# Fitting a nanobody to a Streptomyces DUF7716 protein

The surface this nanobody covered was a patchwork of loops, strands and helices, where aspartates and glutamates lay among leucines, valines and tyrosines. It belongs to a DUF7716 domain-containing protein from Streptomyces.

Target sequence: MTLESVLRSINEIDDELIIYVPQAGHLSLASNVELLSLASVENVDPNLRYLLEVQLAKDVIETWSEWRNGTVPTVEEMFAAISYYAEWDSYIPVES

Starting nanobody: EVQLVESGGGLVQAGGSLRLSCVASGIIRRGRPMAWYRQPPGNERDWVATITRYFTEYADSVKGRFTVSRDNAKNTLYLQMNSLEPEDTATYYCWDVISRIWGQGTLVTVSS

Here is the predicted structure of the unmutated complex.
Amino acid sequence: MTLESVLRSINEIDDELIIYVPQAGHLSLASNVELLSLASVENVDPNLRYLLEVQLAKDVIETWSEWRNGTVPTVEEMFAAISYYAEWDSYIPVES
Amino acid sequence: EVQLVESGGGLVQAGGSLRLSCVASGIIRRGRPMAWYRQPPGNERDWVATITRYFTEYADSVKGRFTVSRDNAKNTLYLQMNSLEPEDTATYYCWDVISRIWGQGTLVTVSS
Repeated sequence: MTLESVLRSINEIDDELIIYVPQAGHLSLASNVELLSLASVENVDPNLRYLLEVQLAKDVIETWSEWRNGTVPTVEEMFAAISYYAEWDSYIPVES
Repeated sequence: EVQLVESGGGLVQAGGSLRLSCVASGIIRRGRPMAWYRQPPGNERDWVATITRYFTEYADSVKGRFTVSRDNAKNTLYLQMNSLEPEDTATYYCWDVISRIWGQGTLVTVSS
């Protein structure tokens, strides 16, 4: 599955899963994603890296919307928000 | 760079309790996913528990007896182990999900 498909359906995905993405290369909406349980984190393919927990990704998307008066993000805006949080450990700021 | 040091292991009688600690050094964000594993003598590592910002999940064999907690101010992960049995004898490791770094381990021996 792609990161795009995960983001579009994220509210239907089990909160307890963790999102893994390719270690190498540049992260994009086309990137292949693995969703892994809390019990299986040790055996992750070394070519994958942790991105965010599913529940955290949902929180990031919800916070993006709340800071923007309930605006529904596009998948590109979801991607930017998720990528920013994964890199900076903080929510992507509202641009003035 | 994350480094992990476990402590609190020792010899305990069956039915007893121990609390293990895992001190993390380096920059640790609040709620960073961490796990406890154990390796019984002569066996492979077994998953014990994982803690995230939102959830804690336990292996069936330890549910109700073991509790994971953390103190973010001290960068410390805890494993409270109650009602210990000889089959809990193992070296216990903490593990950082993001960096995939193991601690050195702390030995727990439960005698009958």

All structures and binding changes here were predicted by computer, and none was measured. Residues are numbered sequentially along each chain, without an antibody numbering scheme. Each design was built on, and compared with, the best one so far: the incumbent.

## T52H and R53L

In predicted binding, T52H with R53L was a large step backward from the starting nanobody. In CDR2, Thr52 had rested against the target's Glu53, and Arg53 had hydrogen-bonded to its Tyr85. Histidine added bulk and leucine could not make that bond, but the variant had no reliable pose to show which mattered.

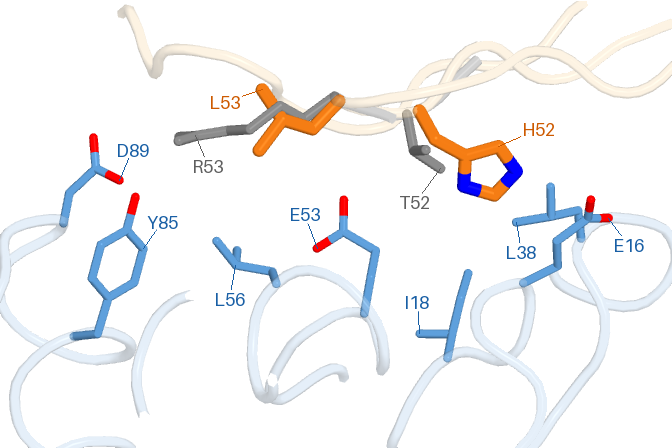
T52H and R53L laid onto the earlier pose near target Glu53 and Tyr85, with old side chains gray, new ones orange and target residues blue. Dashes in these pictures mark polar contacts in a single prediction; the discussion ignores those that don't recur across predictions.

## Y54V and F55G

Y54V with F55G sent predicted binding sharply downward. Tyr54 had lain against the target's helical Gln55 and Leu56 and hydrogen-bonded to Asp59, while Phe55 covered target Asp15, Glu16 and Gln55. Losing both CDR2 rings probably removed too much contact surface, and the model could not place the binder with confidence.

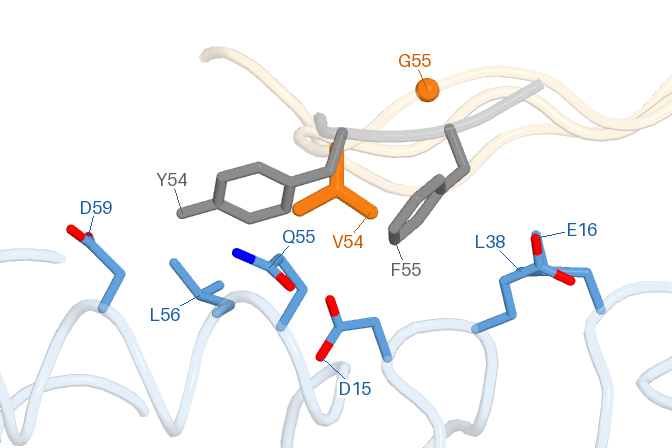
Y54V and F55G near target Asp15, Glu16, Gln55, Leu56 and Asp59.

## R29G and T50Y

R29G with T50Y was predicted to bind more loosely than the incumbent. Glycine in CDR1 gave up Arg29's salt bridge to target Asp89. The new CDR2 tyrosine kept threonine's hydrogen bond to the backbone of target Leu38, but framework Tyr37 lost its bond to the backbone of target Glu42, perhaps because the larger ring shifted the fit.

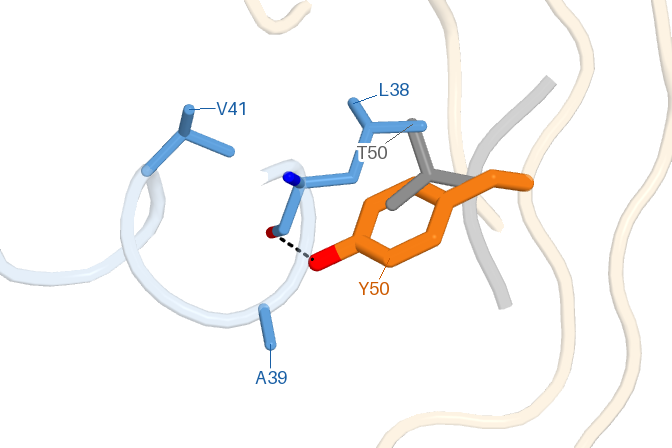
T50Y beside target Leu38, Ala39 and Val41.

## R29K and G31F

The CDR1 pair R29K and G31F came out as affinity-enhancing in the model and became the incumbent. The changed side chains did not explain why: Lys29 only grazed target Asp89, and Phe31 found no lasting partner. The gain may have been indirect, since in CDR3 Val97 reached target Tyr50 and Arg100 added a bond to the backbone of target Val44.

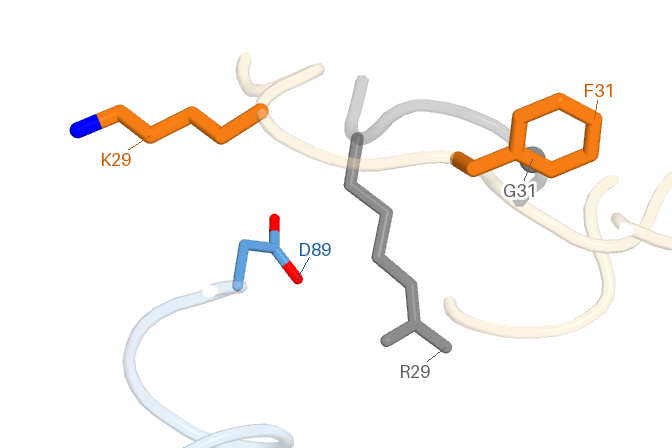
R29K and G31F near target Asp89, with the old binder laid onto the new pose.

## T56I and E57K

T56I with E57K was a keeper, predicted to bind better, and both changes were carried forward. Position 56 in CDR2 stayed clear of the target before and after. Glu57 had sat close to the target's Glu16, and lysine removed that pairing of like charges while still touching target Leu38. Relief of repulsion was a plausible cause, though neither change was tested alone.

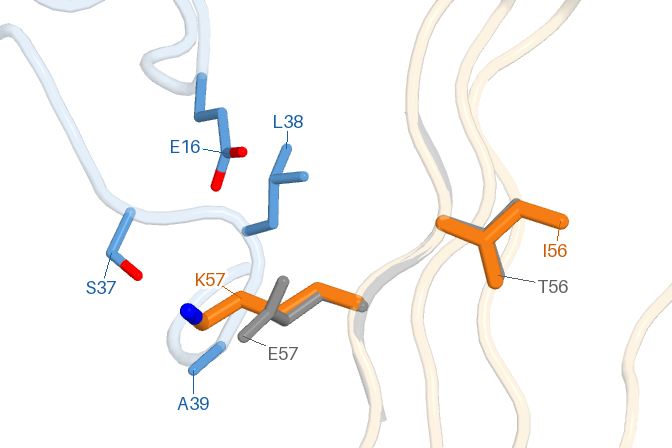
E57K and T56I near target Glu16, Leu38 and Ala39.

## P33K and W95F

With P33K and W95F, predicted binding was far weaker than the incumbent's. Pro33 in CDR1 had touched target Tyr50 and Glu53, and Trp95 in CDR3 had met target Val41 and Glu42. A flexible lysine and a smaller ring may have undone both fits, but no dependable pose emerged.

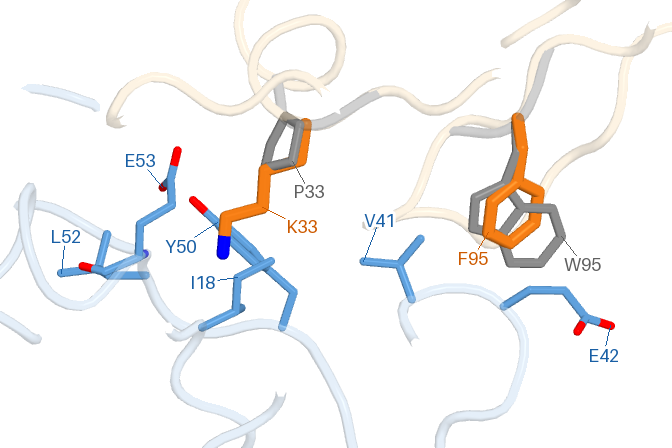
P33K and W95F laid onto the earlier pose near target Val41, Glu42, Tyr50 and Glu53.

## F55H

F55H was neither a gain nor a loss in predicted binding, and the incumbent stayed. Histidine covered target Asp15, Glu16 and Gln55 as phenylalanine had, adding a hydrogen bond to Gln55. This polar patch seemed to accept either flat ring.

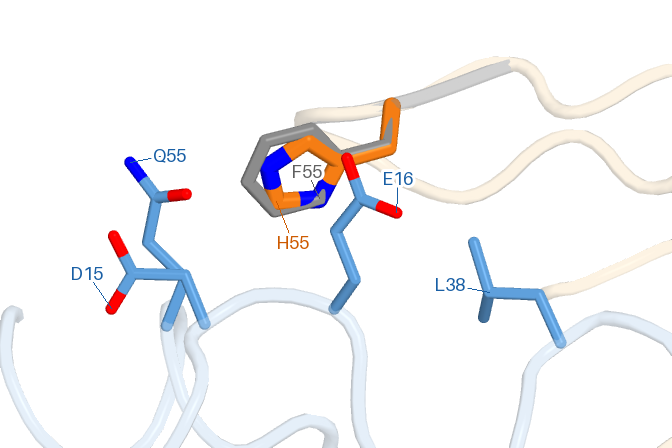
F55H beside target Asp15, Glu16 and Gln55.

## K29R and F55H

K29R with F55H moved predicted binding in neither direction and was not adopted. Arginine matched the incumbent's Lys29, which as now modelled touched target Asp89 and bonded to the backbone of target Ala86. His55 kept the ring's contacts, this time without the hydrogen bond. The two basic residues looked interchangeable at position 29.

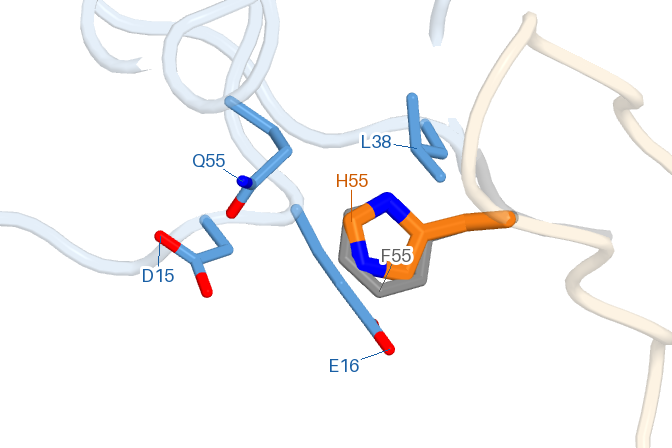
F55H against target Asp15, Glu16, Leu38 and Gln55.

## Y54L and W95H

Y54L with W95H was predicted to be a much looser binder. Leu54 still reached target Gln55 but lost Leu56 and the bond to Asp59. His95 left target Glu42 and only brushed Val41. Both smaller side chains covered less of the target, and binder Thr50 also lost its bond to the Leu38 backbone.

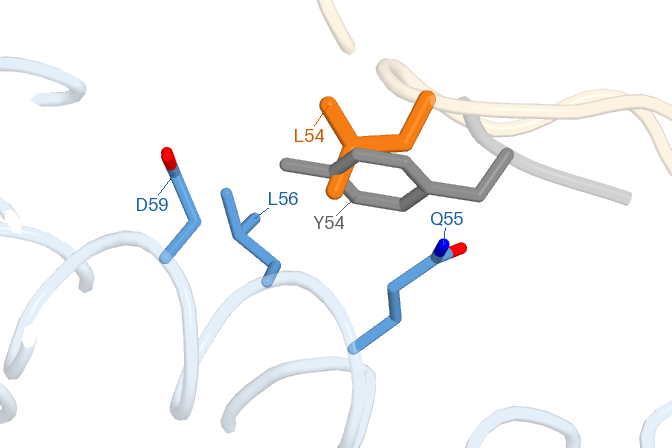
Y54L near target Gln55, Leu56 and Asp59.

## T50E and Y54F

The model marked T50E with Y54F as strongly affinity-lowering. Each change removed a hydroxyl and a hydrogen bond, to the target's Leu38 backbone and Asp59 respectively, although both side chains stayed in contact. Glutamate also brought negative charge to an already acidic surface, which may have added to the cost.

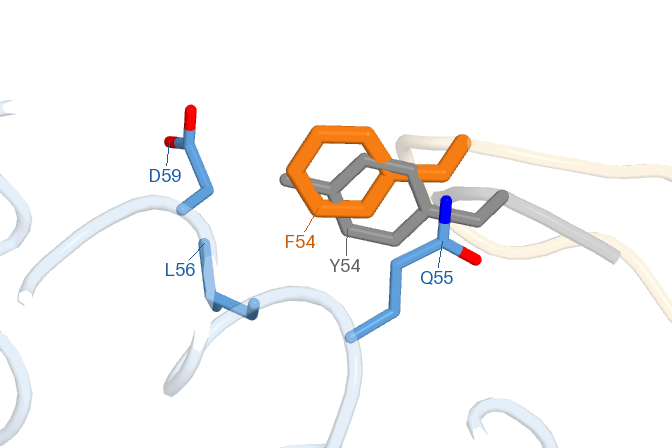
Y54F alongside target Gln55, Leu56 and Asp59.

## R53N and F55S

R53N with F55S was dropped, with much worse predicted binding. Asn53 no longer bonded to target Tyr85 and hardly reached Glu53. Ser55 withdrew from target Asp15 and Glu16, just skimming Leu38 and Gln55. Both replacements could form hydrogen bonds in principle, but were apparently too short to do so here.

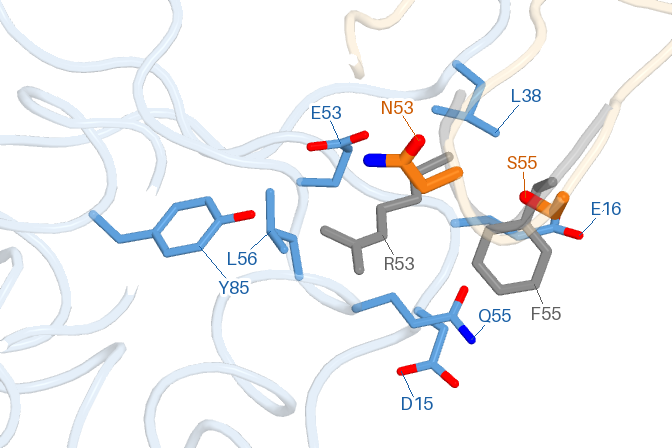
R53N and F55S near target Asp15, Glu16, Glu53, Gln55 and Tyr85.

## R53Y and F55W

For R53Y with F55W, computed binding was far weaker than the incumbent's. Tyr53 traded the bond to target Tyr85 for contact with Leu56 and a bond from its own backbone to Glu53. Trp55 kept phenylalanine's partners, added target Leu38 and bonded to the Asp15 backbone. These extra contacts did not account for the result, though losing arginine's charge and its Tyr85 bond might have.

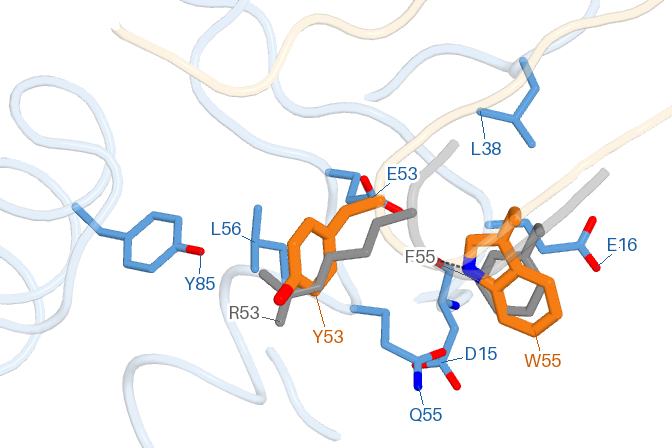
F55W and R53Y among target Asp15, Glu16, Glu53, Leu56 and Tyr85.

## T50V and R100L

T50V with R100L was a long step backward in modelled binding. Valine has threonine's shape and still touched target Leu38, but could not bond to its backbone. In CDR3, Arg100 had hydrogen-bonded to the backbone of target Val44, Asp45 and Leu48, whereas leucine held no lasting contact. Both sites probably needed a hydrogen-bond donor.

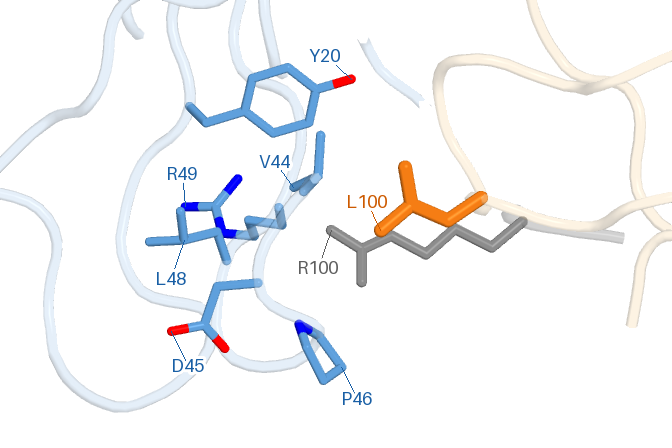
R100L near target Val44, Asp45 and Leu48.

## T52R

T52R alone drove predicted binding steeply down. Thr52 had nestled against target Leu38 and Glu53, and with arginine there was no trustworthy pose. A positive charge beside a glutamate looks attractive, but the site probably lacked room, which would also fit the earlier design containing His52.

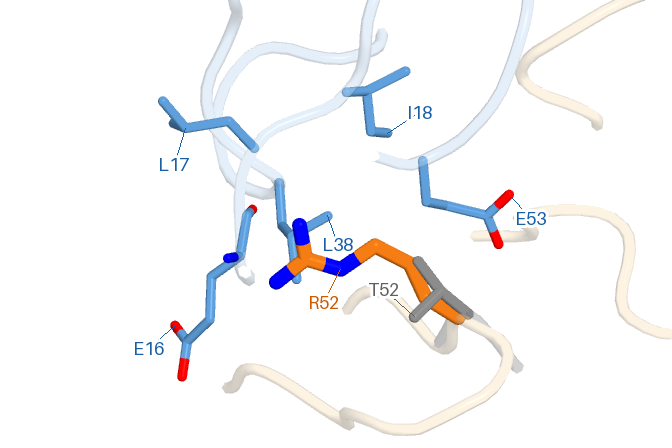
T52R laid onto the earlier pose near target Leu38 and Glu53.

## P33W and A35F

P33W with A35F was expected to bind far more loosely. In CDR1, Pro33 had lain against target Tyr50 and Glu53, and Ala35 had been just within reach of Val41. Large rings may have crowded these spots, though the model offered no convincing placement to confirm it.

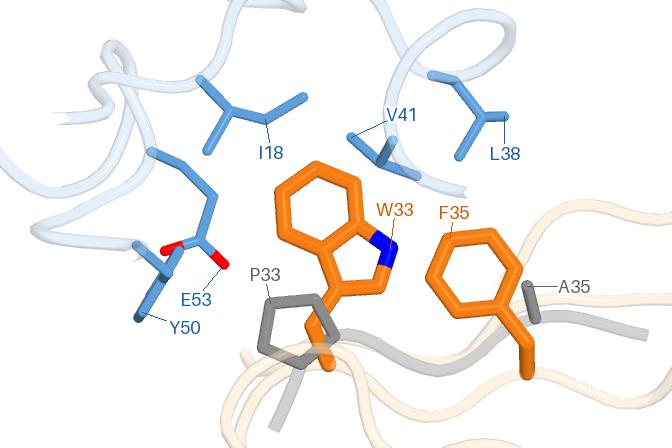
P33W and A35F near target Val41, Tyr50 and Glu53.

## F31H and Y54P

F31H with Y54P was classed as heavily affinity-lowering in the prediction. Phe31 had at most skimmed target Glu53, and histidine made no stable contact. Pro54 touched target Glu53 and Gln55 but gave up Leu56 and the Asp59 bond. That was the more visible loss, and proline may also have constrained CDR2.

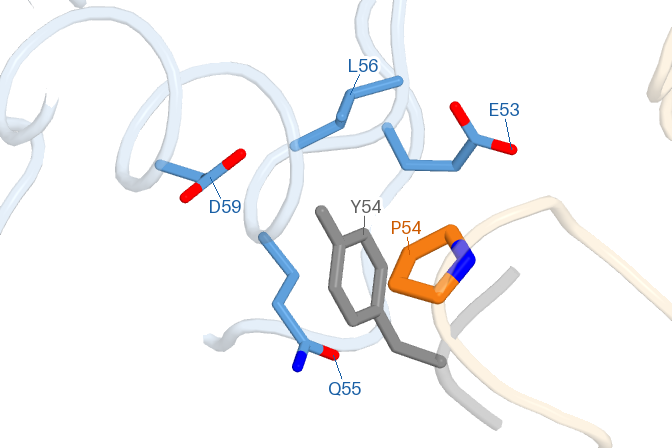
Y54P near target Glu53, Gln55, Leu56 and Asp59.

## Y54F

Y54F alone was discarded, as it was predicted to bind worse. The ring still lay against target Gln55, Leu56 and Asp59, but its hydrogen bond to Asp59 was gone, suggesting that the hydroxyl itself mattered. The drop was smaller than with T50E alongside, so that change had probably carried its own cost.

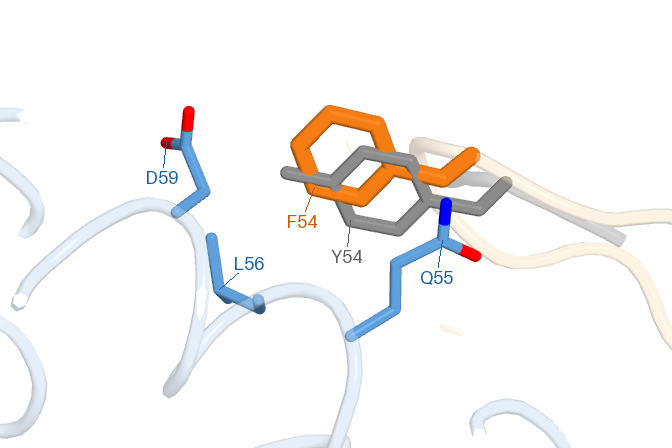
Y54F against target Gln55, Leu56 and Asp59.

## R100K

With R100K, computed binding was on par with the incumbent's, and arginine was retained. Lysine still leaned on target Val44 and bonded to the Leu48 backbone, with Pro46 replacing Val44 and Asp45 as a backbone partner. Either long, basic donor seemed to suit this loop.

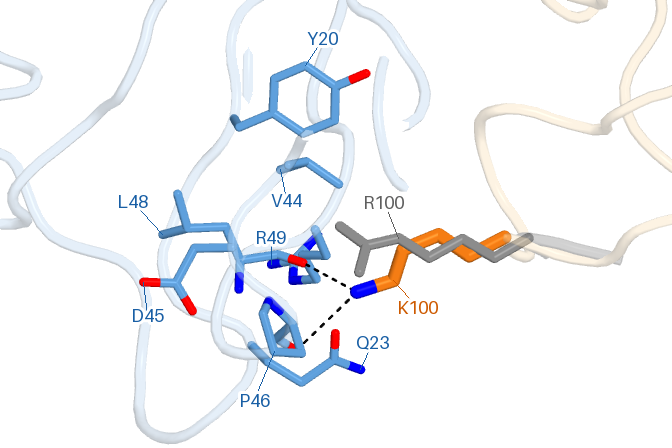
R100K beside target Val44, Asp45, Pro46 and Leu48.

## R32P

In predicted binding, R32P was an improvement and became the incumbent. Neither residue at this CDR1 position held a contact with the target, but the neighbors changed. Lys29 formed a salt bridge with target Asp89, and Arg30 bonded to target Tyr85 and the Asp89 backbone, while Pro33 let go of Glu53. Proline restricts the backbone, and may have set the loop in a shape that presented those basic side chains.

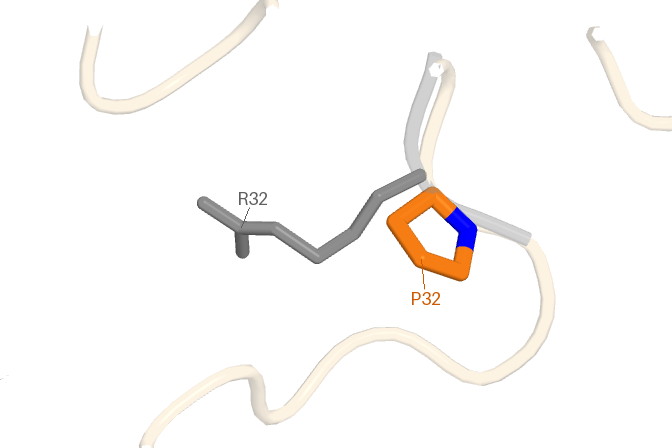
R32P, with no target residue close enough to be drawn.

## The resulting nanobody

The best design carried R29K, G31F, R32P, T56I and E57K. It had a confidently modelled interface and was predicted to bind far better than the starting nanobody.

Final sequence: EVQLVESGGGLVQAGGSLRLSCVASGIIKRFPPMAWYRQPPGNERDWVATITRYFIKYADSVKGRFTVSRDNAKNTLYLQMNSLEPEDTATYYCWDVISRIWGQGTLVTVSS

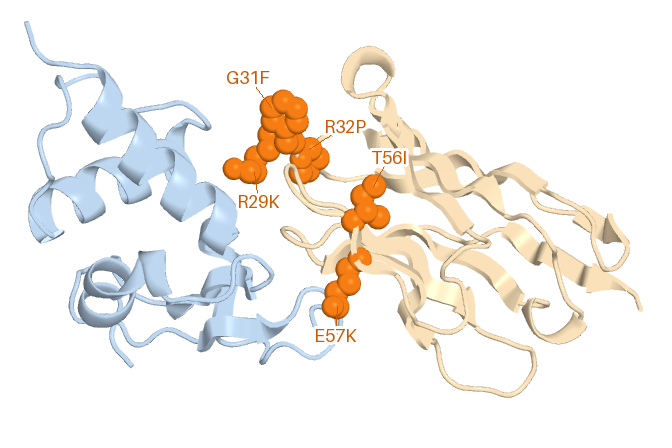
The final complex, with the target pale blue, the binder pale orange and side chains that differ from the start as orange spheres.

## What this target wants from a binder

The predictions favored positive charge facing the target's acidic residues. In the final model, binder Lys29 and Arg30 formed salt bridges with Asp89, Arg53 with Asp59, and Lys57 with Glu16. Lysine or arginine served at positions 29 and 100, the latter bonding to the target backbone around Leu48. Proline at 32 was favored too, apparently for shaping CDR1.

In CDR2, they favored small threonines at 50 and 52 against target Leu38, tyrosine at 54 with its hydroxyl on Asp59, and phenylalanine or histidine at 55 over Asp15, Glu16 and Gln55. Elsewhere, binder Pro33 and Ile98 met target Tyr50, Val97 met Val41, and Tyr37, Trp95 and Trp102 gathered around Glu42.

The clearest things to avoid, each tested alone, were arginine at 52 and loss of the Tyr54 hydroxyl. Less certainly, because the changes came in pairs, the predictions argued against acidic residues at 50 or 57, bulk at 33 or 35, replacing Arg53, smaller side chains at 95, loss of the ring at 55, and a nonpolar residue at 50 or 100.